# Designing a minibinder against a Bacillota minor capsid protein

The target is a minor capsid protein from Bacillota, or possibly one domain of it.

Target sequence: MIREYLNQTATLKTTINYNEYGEPVASEKVIPCRFEMKRKLVRDRTGNQVVSEATMYCIEPISPDDRVVYSDKEYAVISVLEVVDLDGNIIYYEVDL

Starting binder, 63 residues: MTEEQKEKLLELLKKIFPDRDVRFDDDDDRFIYKNDNGFIIYIFIDPSDKNSKYYPEVKEILQ

Structure prediction before any mutation:
Amino acid sequence: MIREYLNQTATLKTTINYNEYGEPVASEKVIPCRFEMKRKLVRDRTGNQVVSEATMYCIEPISPDDRVVYSDKEYAVISVLEVVDLDGNIIYYEVDL
Amino acid sequence: MTEEQKEKLLELLKKIFPDRDVRFDDDDDRFIYKNDNGFIIYIFIDPSDKNSKYYPEVKEILQ
């Protein structure tokens, strides 16, 4: 089961609002994950090549606008890839950070 | 995985996802399609998943 491979934790930060100074207000959620430190060149949402420092595997839906905290480091989401089974169900996400 | 297995899996996946343009991505060695929003979706094939309704077909191809 994919859940058995997700034996680490990360904090998912989702922007839910902006305060009166225009600063983002985030909701924080601890999620199970597998976190792999791996430098690779990837493409972001705009097609620009950027260096990804890590890939996170998780079953929680991740927005490209979210941020991820792992081991006291905060990462911006570069890309989110959906993985489906043969019934067309999303079974996990691969997130480049 | 052999080229023959890859082609047989692709034929199977096109039957499973008939409304999708399923292809094999040589860069990532994965089967993919684009969803209605244009995002790339990866297809996970677990040949050991006996609960899959496609278990017999996948097992036959990958044996």

The site on the target is a strand running from V80 to V84, the loop from D85 to G88 that follows it, and nearby I91. The binder lays its third strand alongside the target strand, with backbone hydrogen bonds from its Y42 to target E82 and V84, and from its F44 to target V84.

Side chains add to this pairing. Binder I41 rests against target E82 and V84, binder Y42 against target L81 and V83, and binder F44 against target I91. The binder's I16, F17 and Y54 gather around target L86, with F17 also reaching target G88, and binder R30 forms a salt bridge with target E94.

All structures and effects on binding described here are computed predictions, not measurements. Every change is made to the binder, and each variant is compared with the parent sequence, meaning the best design up to that point.

## 1. D28H, I41V and Y42E

With D28H, I41V and Y42E applied, binding to the target is predicted to be enhanced. Binder position 28 lies in a loop and has no lasting contact with the target in either form. On the third strand, the smaller V41 still meets target E82 and V84. E42 keeps the backbone hydrogen bonds and the contact with target L81, but lets go of V83.

Nearby, binder I40 gains a backbone hydrogen bond to target E82 and a contact with L81, and binder F39 reaches target P64. The R30 salt bridge is lost, as is the contact between binder F17 and target G88. Longer strand pairing may outweigh these losses, although no single change can take the credit. All three are carried forward.

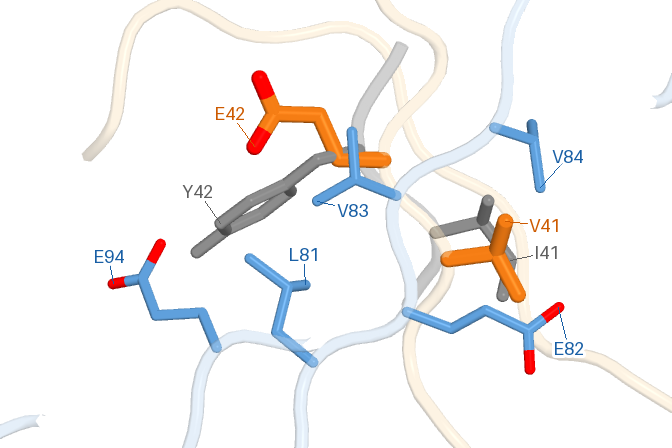
Y42E and I41V, with old side chains in gray, new ones in orange, and target L81, E82, V83, V84 and E94 in blue. Only one of the repeated predictions is pictured each time, with dashes for its possible hydrogen bonds; the description keeps to bonds found in a majority of the models.

## 2. R20G

In terms of predicted binding, R20G makes the binder inferior to the parent sequence. Neither residue at this loop position has a stable contact with the target, so the interface does not explain the loss. Glycine allows the backbone more freedom, which may loosen the binder's own fold. R20 stays.

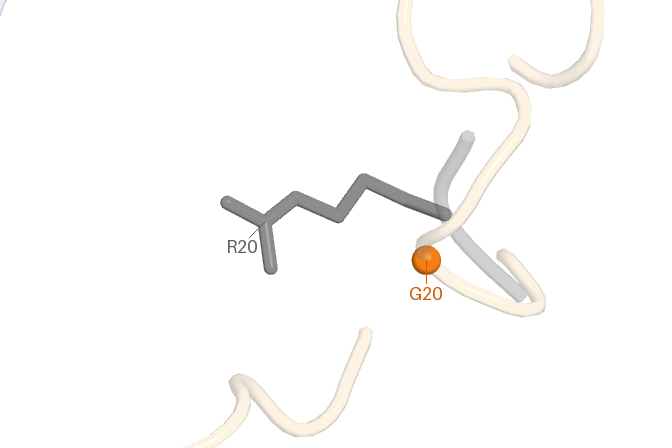
R20G, with no target residue near enough to be drawn.

## 3. I16M

The I16M variant is predicted to bind the target worse. In the binder's first helix, methionine touches target L86 just as isoleucine does, and binder F17 even regains target G88. Keeping a contact is not the same as keeping its fit: branched isoleucine may sit against the leucine more snugly than a long, flexible methionine can. I16 is retained.

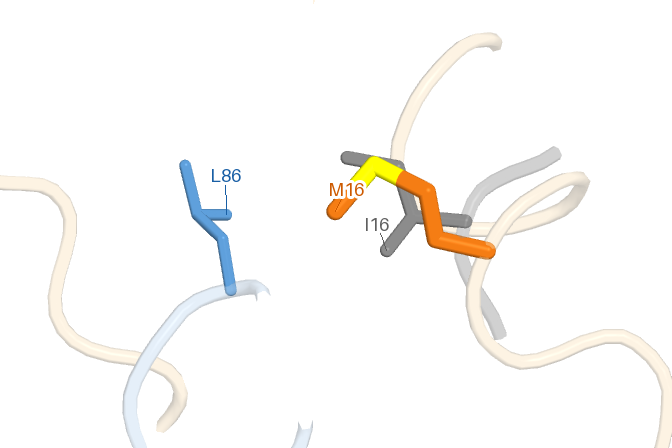
I16M beside target L86.

## 4. F44E

With F44E applied, binding is expected to be maintained. On the third strand, glutamate preserves both the backbone hydrogen bond to target V84 and the contact with target I91. The hydrogen bond uses no side-chain atoms, and the methylene groups of glutamate may offer I91 enough surface without a ring. The parent sequence keeps F44.

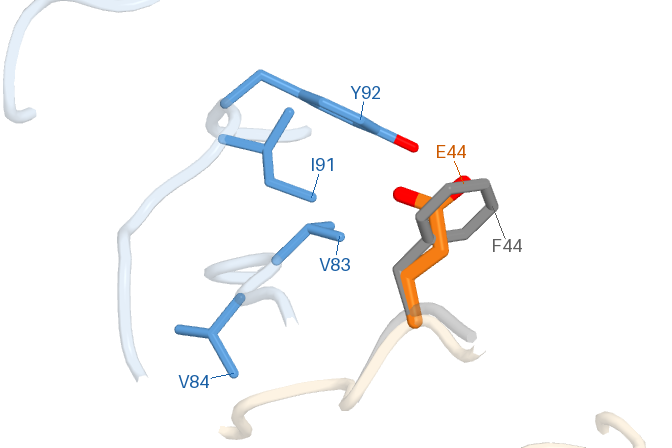
F44E with target V83, V84, I91 and Y92.

## 5. E42D

In modelled binding, E42D leaves the binder on par with the parent sequence. Aspartate holds the same backbone hydrogen bonds to target E82 and V84, still touches L81, and adds V83. This strand position appears to accept either acid, and the extra contact brings no evident benefit. E42 stays.

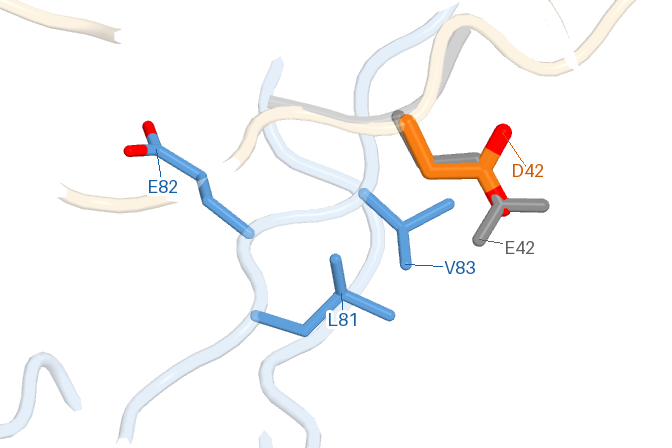
E42D with target L81, E82 and V83.

## 6. V41Y

The V41Y variant is predicted to bind the target far worse. In the parent sequence, valine lies in the middle of the paired strand, against target E82 and V84. With tyrosine, the binder cannot be placed reliably on the target, so there are no new contacts to examine. Both isoleucine and valine fit here, which suggests that the space suits a compact branched residue and cannot hold a large ring. The change is discarded.

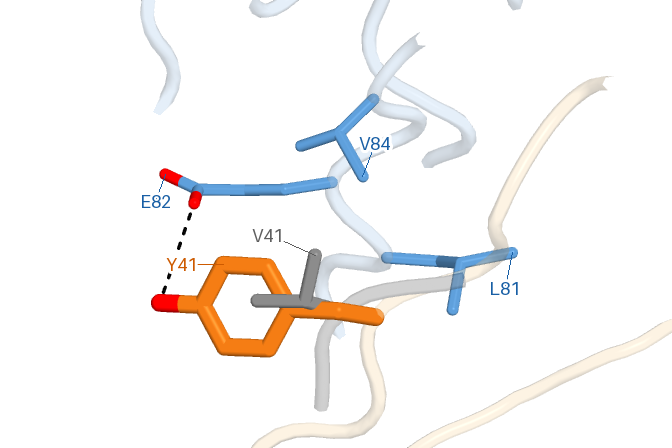
V41Y with target L81, E82 and V84.

## 7. L13A

With L13A applied, computed binding to the target is enhanced. The leucine, in the binder's first helix, only grazes target L86, and alanine has no lasting target contact.

The new contacts arise elsewhere. Binder I43 settles against target L86, and binder S52 forms a hydrogen bond to target D87. Binder D49 also comes near target D85, a normally unfavorable meeting of like charges. One reading is that removing bulk lets the binder close more tightly around the target loop. A13 joins the parent sequence.

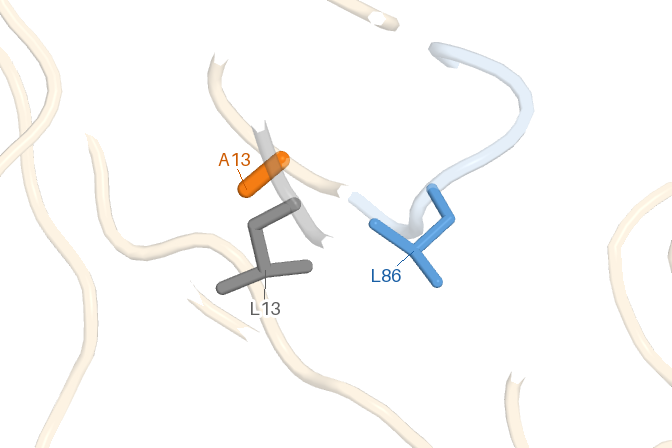
L13A with target L86.

## 8. S52D

In terms of predicted binding, S52D makes the binder inferior to the parent sequence. Serine in this binder loop forms a hydrogen bond to target D87, whereas aspartate puts a negative charge beside that same acid. Trading a hydrogen bond for repulsion is the likely cost.

Binder D49 also withdraws from target D85 and D87, binder F39 loses target V80, and binder F17 picks up target G88. S52 is retained.

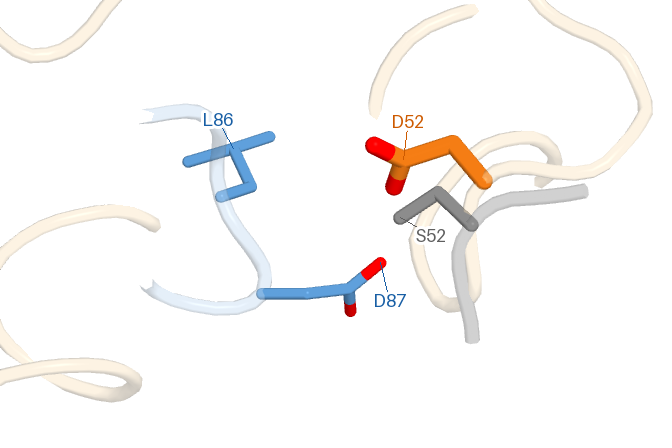
S52D with target L86 and D87.

## 9. F39I

The F39I variant is expected to bind the target better. Phenylalanine, on the binder's third strand, spreads across the target's R45, P64, S79 and V80, while isoleucine touches only V80. At the same time, binder R30 and E42 come into contact with target L81.

Beta-branched residues such as isoleucine favor strand geometry, so a better-seated strand may be worth more than the ring's wider reach. I39 is carried forward.

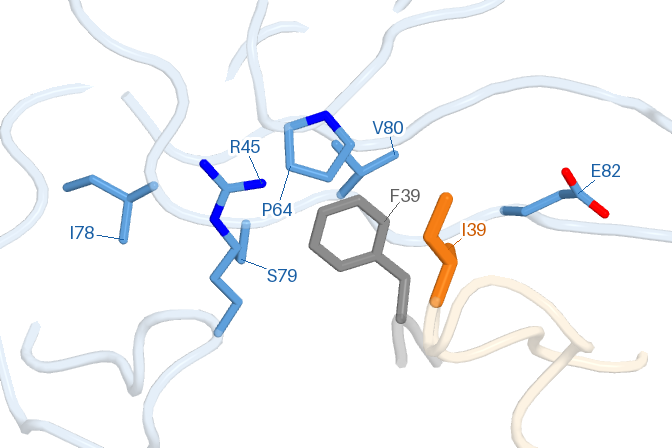
F39I with target R45, P64, I78, S79, V80 and E82.

## 10. R23I, I40L and F44H

With R23I, I40L and F44H applied, predicted binding is maintained. Binder position 23, on the first strand, does not engage the target before or after. L40 repeats isoleucine's contact with target L81 and its backbone hydrogen bond to E82, and H44 repeats phenylalanine's interactions with target V84 and I91.

Binder R30 loses target L81, but the strand pairing is intact, which may be why the result changes so little. None of the three is adopted.

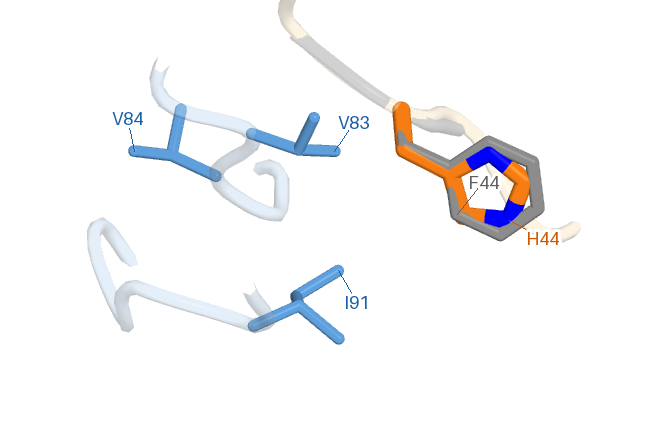
F44H with target V83, V84 and I91.

## 11. P56D

In computed binding, P56D puts the binder on par with the parent sequence. The position lies in the binder's second helix, where neither proline nor aspartate makes a persistent contact with the target. A neutral result fits that location, and P56 stays.

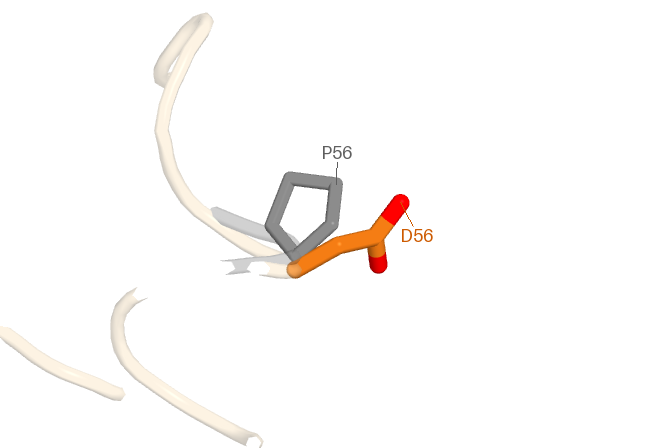
P56D, with no target residue close enough to show.

## 12. I40T

The I40T variant is predicted to bind the target about as well. Threonine keeps the contact with target L81 and the backbone hydrogen bond to target E82. It is smaller and more polar than isoleucine, and leucine is also tolerated in variant 10, so this strand position seems to contribute mainly through its backbone. The parent sequence keeps I40.

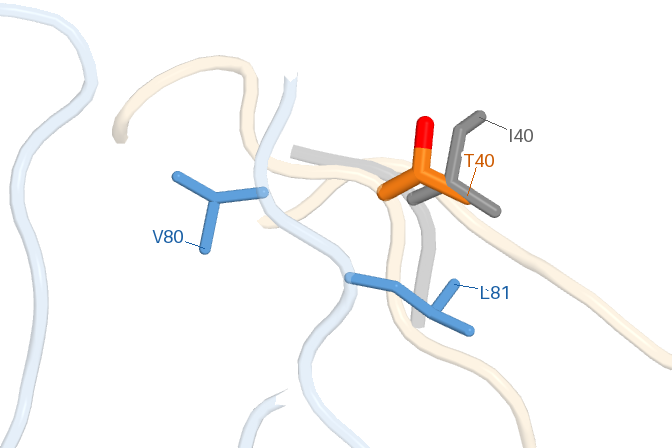
I40T with target V80 and L81.

## 13. D21N

With D21N applied, binding is expected to hold steady. The change removes a negative charge from a binder loop while preserving the side chain's size, and neither form holds a contact with the target. The charge appears to matter little here. D21 stays.

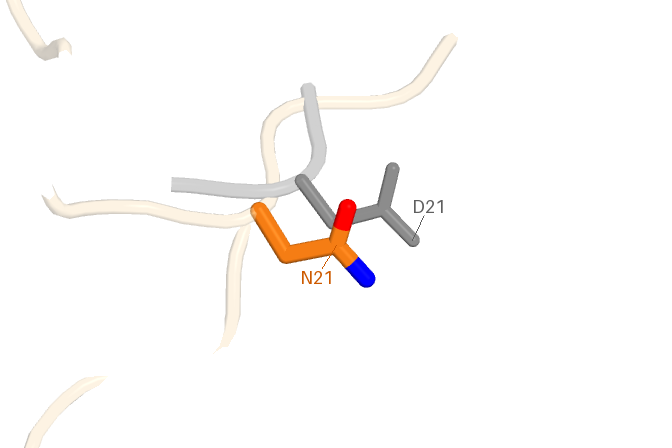
D21N, with no target residue within drawing range.

## 14. E42F, I45L and V58N

In terms of predicted binding, E42F, I45L and V58N make the binder far inferior to the parent sequence. Binder F42 keeps the strand's hydrogen bonds and touches target V83 as well as L81. Binder L45, in a loop, still meets target L86, and N58 in the second helix now lies against that leucine, which valine only brushed.

The binder as a whole shifts. Its F17 leaves target L86, its I39 moves from target V80 to E82, and its R30 trades target L81 for a salt bridge with E94. A polar amide against L86 or a bulky ring at binder position 42 could be responsible, but the three changes cannot be separated. All are discarded.

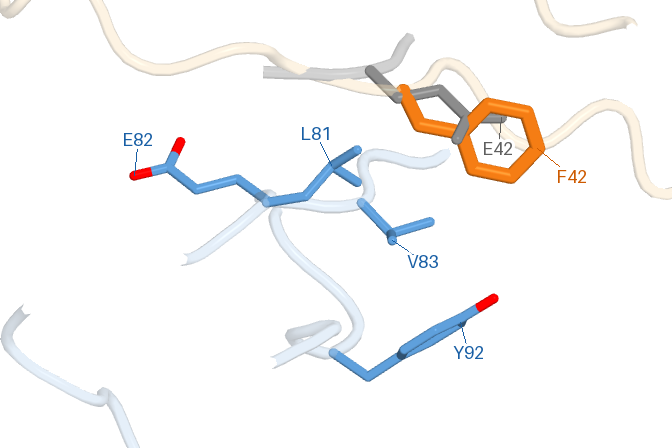
E42F with target L81, E82, V83 and Y92.

## 15. F44H

The F44H variant is modelled as binding the target about as well. Tested alone, histidine again keeps the backbone hydrogen bond to target V84 and the contact with target I91. Phenylalanine, glutamate and histidine all perform alike, which supports the inference that the backbone matters more than the side chain at this strand position. F44 remains.

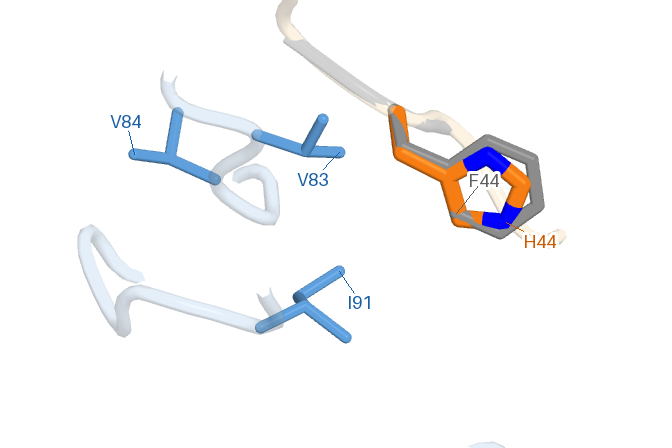
F44H beside target V83, V84 and I91.

## 16. E3L

With E3L applied, predicted binding is maintained. This residue lies near the start of the binder's first helix and has no stable target contact as either glutamate or leucine. The added hydrophobic surface apparently finds no partner, and E3 stays.

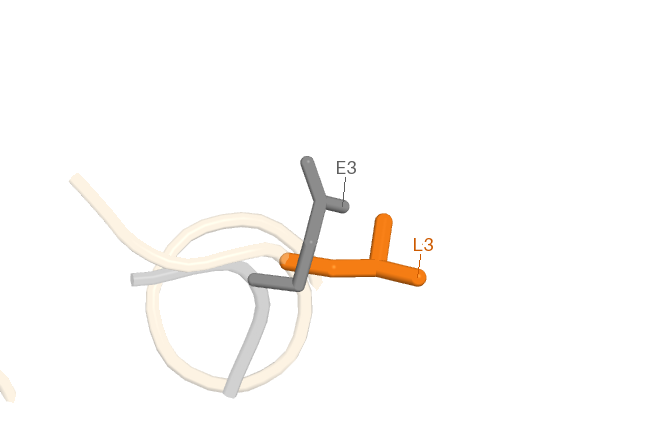
E3L, with no target residue near enough to appear.

## 17. I16V, I43M and K53A

In computed binding, I16V, I43M and K53A leave the binder inferior to the parent sequence. The shorter V16 still reaches target L86 from the first helix. On the third strand, I43 sits against L86, whereas M43 only skims target V84 and L86. In the binder loop, A53 preserves lysine's hydrogen bond to target D87, since that bond comes from the backbone.

Looser packing around L86 is a plausible cause, although no single change is isolated. The parent sequence is unchanged.

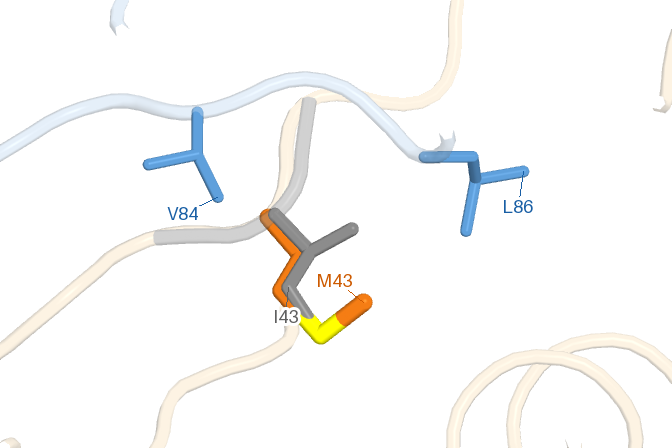
I43M with target V84 and L86.

## 18. F17L, E42R and Y54I

The variant with F17L, E42R and Y54I is predicted to bind the target far worse. Binder F17 covers target L86 and G88, but leucine at this loop position holds neither. In another binder loop, I54 keeps target L86 and loses tyrosine's contact with D87. Binder R42 retains the strand pairing and target L81 while adding V83, and binder D49 moves away from target D85.

Removing two aromatic rings probably leaves the target loop less well enclosed, though the charge reversal at position 42 may also contribute. None of these changes is kept.

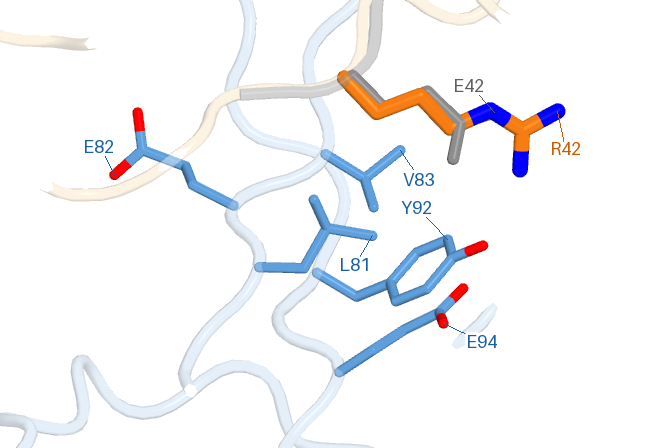
E42R with target L81, E82, V83, Y92 and E94.

## The resulting design

The best design is variant 9, which carries L13A, D28H, F39I, I41V and Y42E. It is predicted to bind far better than the starting binder, and its interface is modelled with confidence.

Final sequence: MTEEQKEKLLELAKKIFPDRDVRFDDDHDRFIYKNDNGIIVEIFIDPSDKNSKYYPEVKEILQ

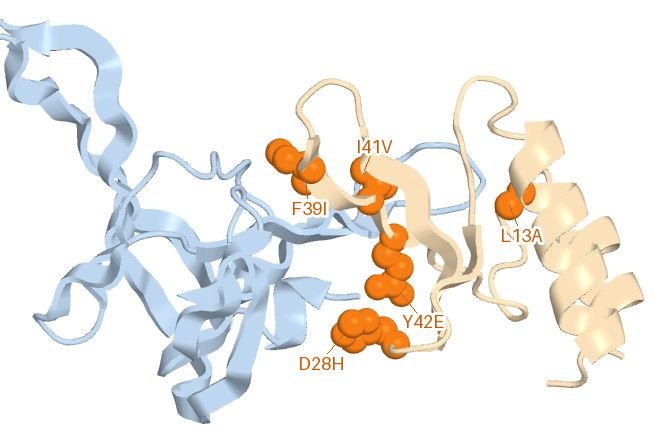
The whole final complex, with the target in pale blue, the binder in pale orange, and side chains that differ from the start as orange spheres.

## What this target wants from a binder

The predictions favor a binder strand that pairs with target E82 and V84 through the backbone of positions 40, 42 and 44. These positions allow some choice of side chain: isoleucine, leucine or threonine at 40, either acid at 42, and phenylalanine, histidine or glutamate at 44. Compact branched residues are favored beside them, with isoleucine at 39 and valine at 41. Aromatic rings fare worse at both positions, especially tyrosine at 41.

The predictions also favor a hydrophobic cradle for target L86, built from binder I16, F17, I43, I45 and Y54, together with a small alanine at 13. Target D87 is best met by hydrogen bonds from binder S52 and the backbone at 53. Methionine at 16 and aspartate at 52 are each disfavored.

Other changes to the cradle, asparagine at 58, and phenylalanine or arginine at 42 appear only in combinations that fare worse, so they call for caution without being individually to blame. Changes away from the interface offer no predicted gain when tested alone, and glycine at 20 shows that they can still carry a cost.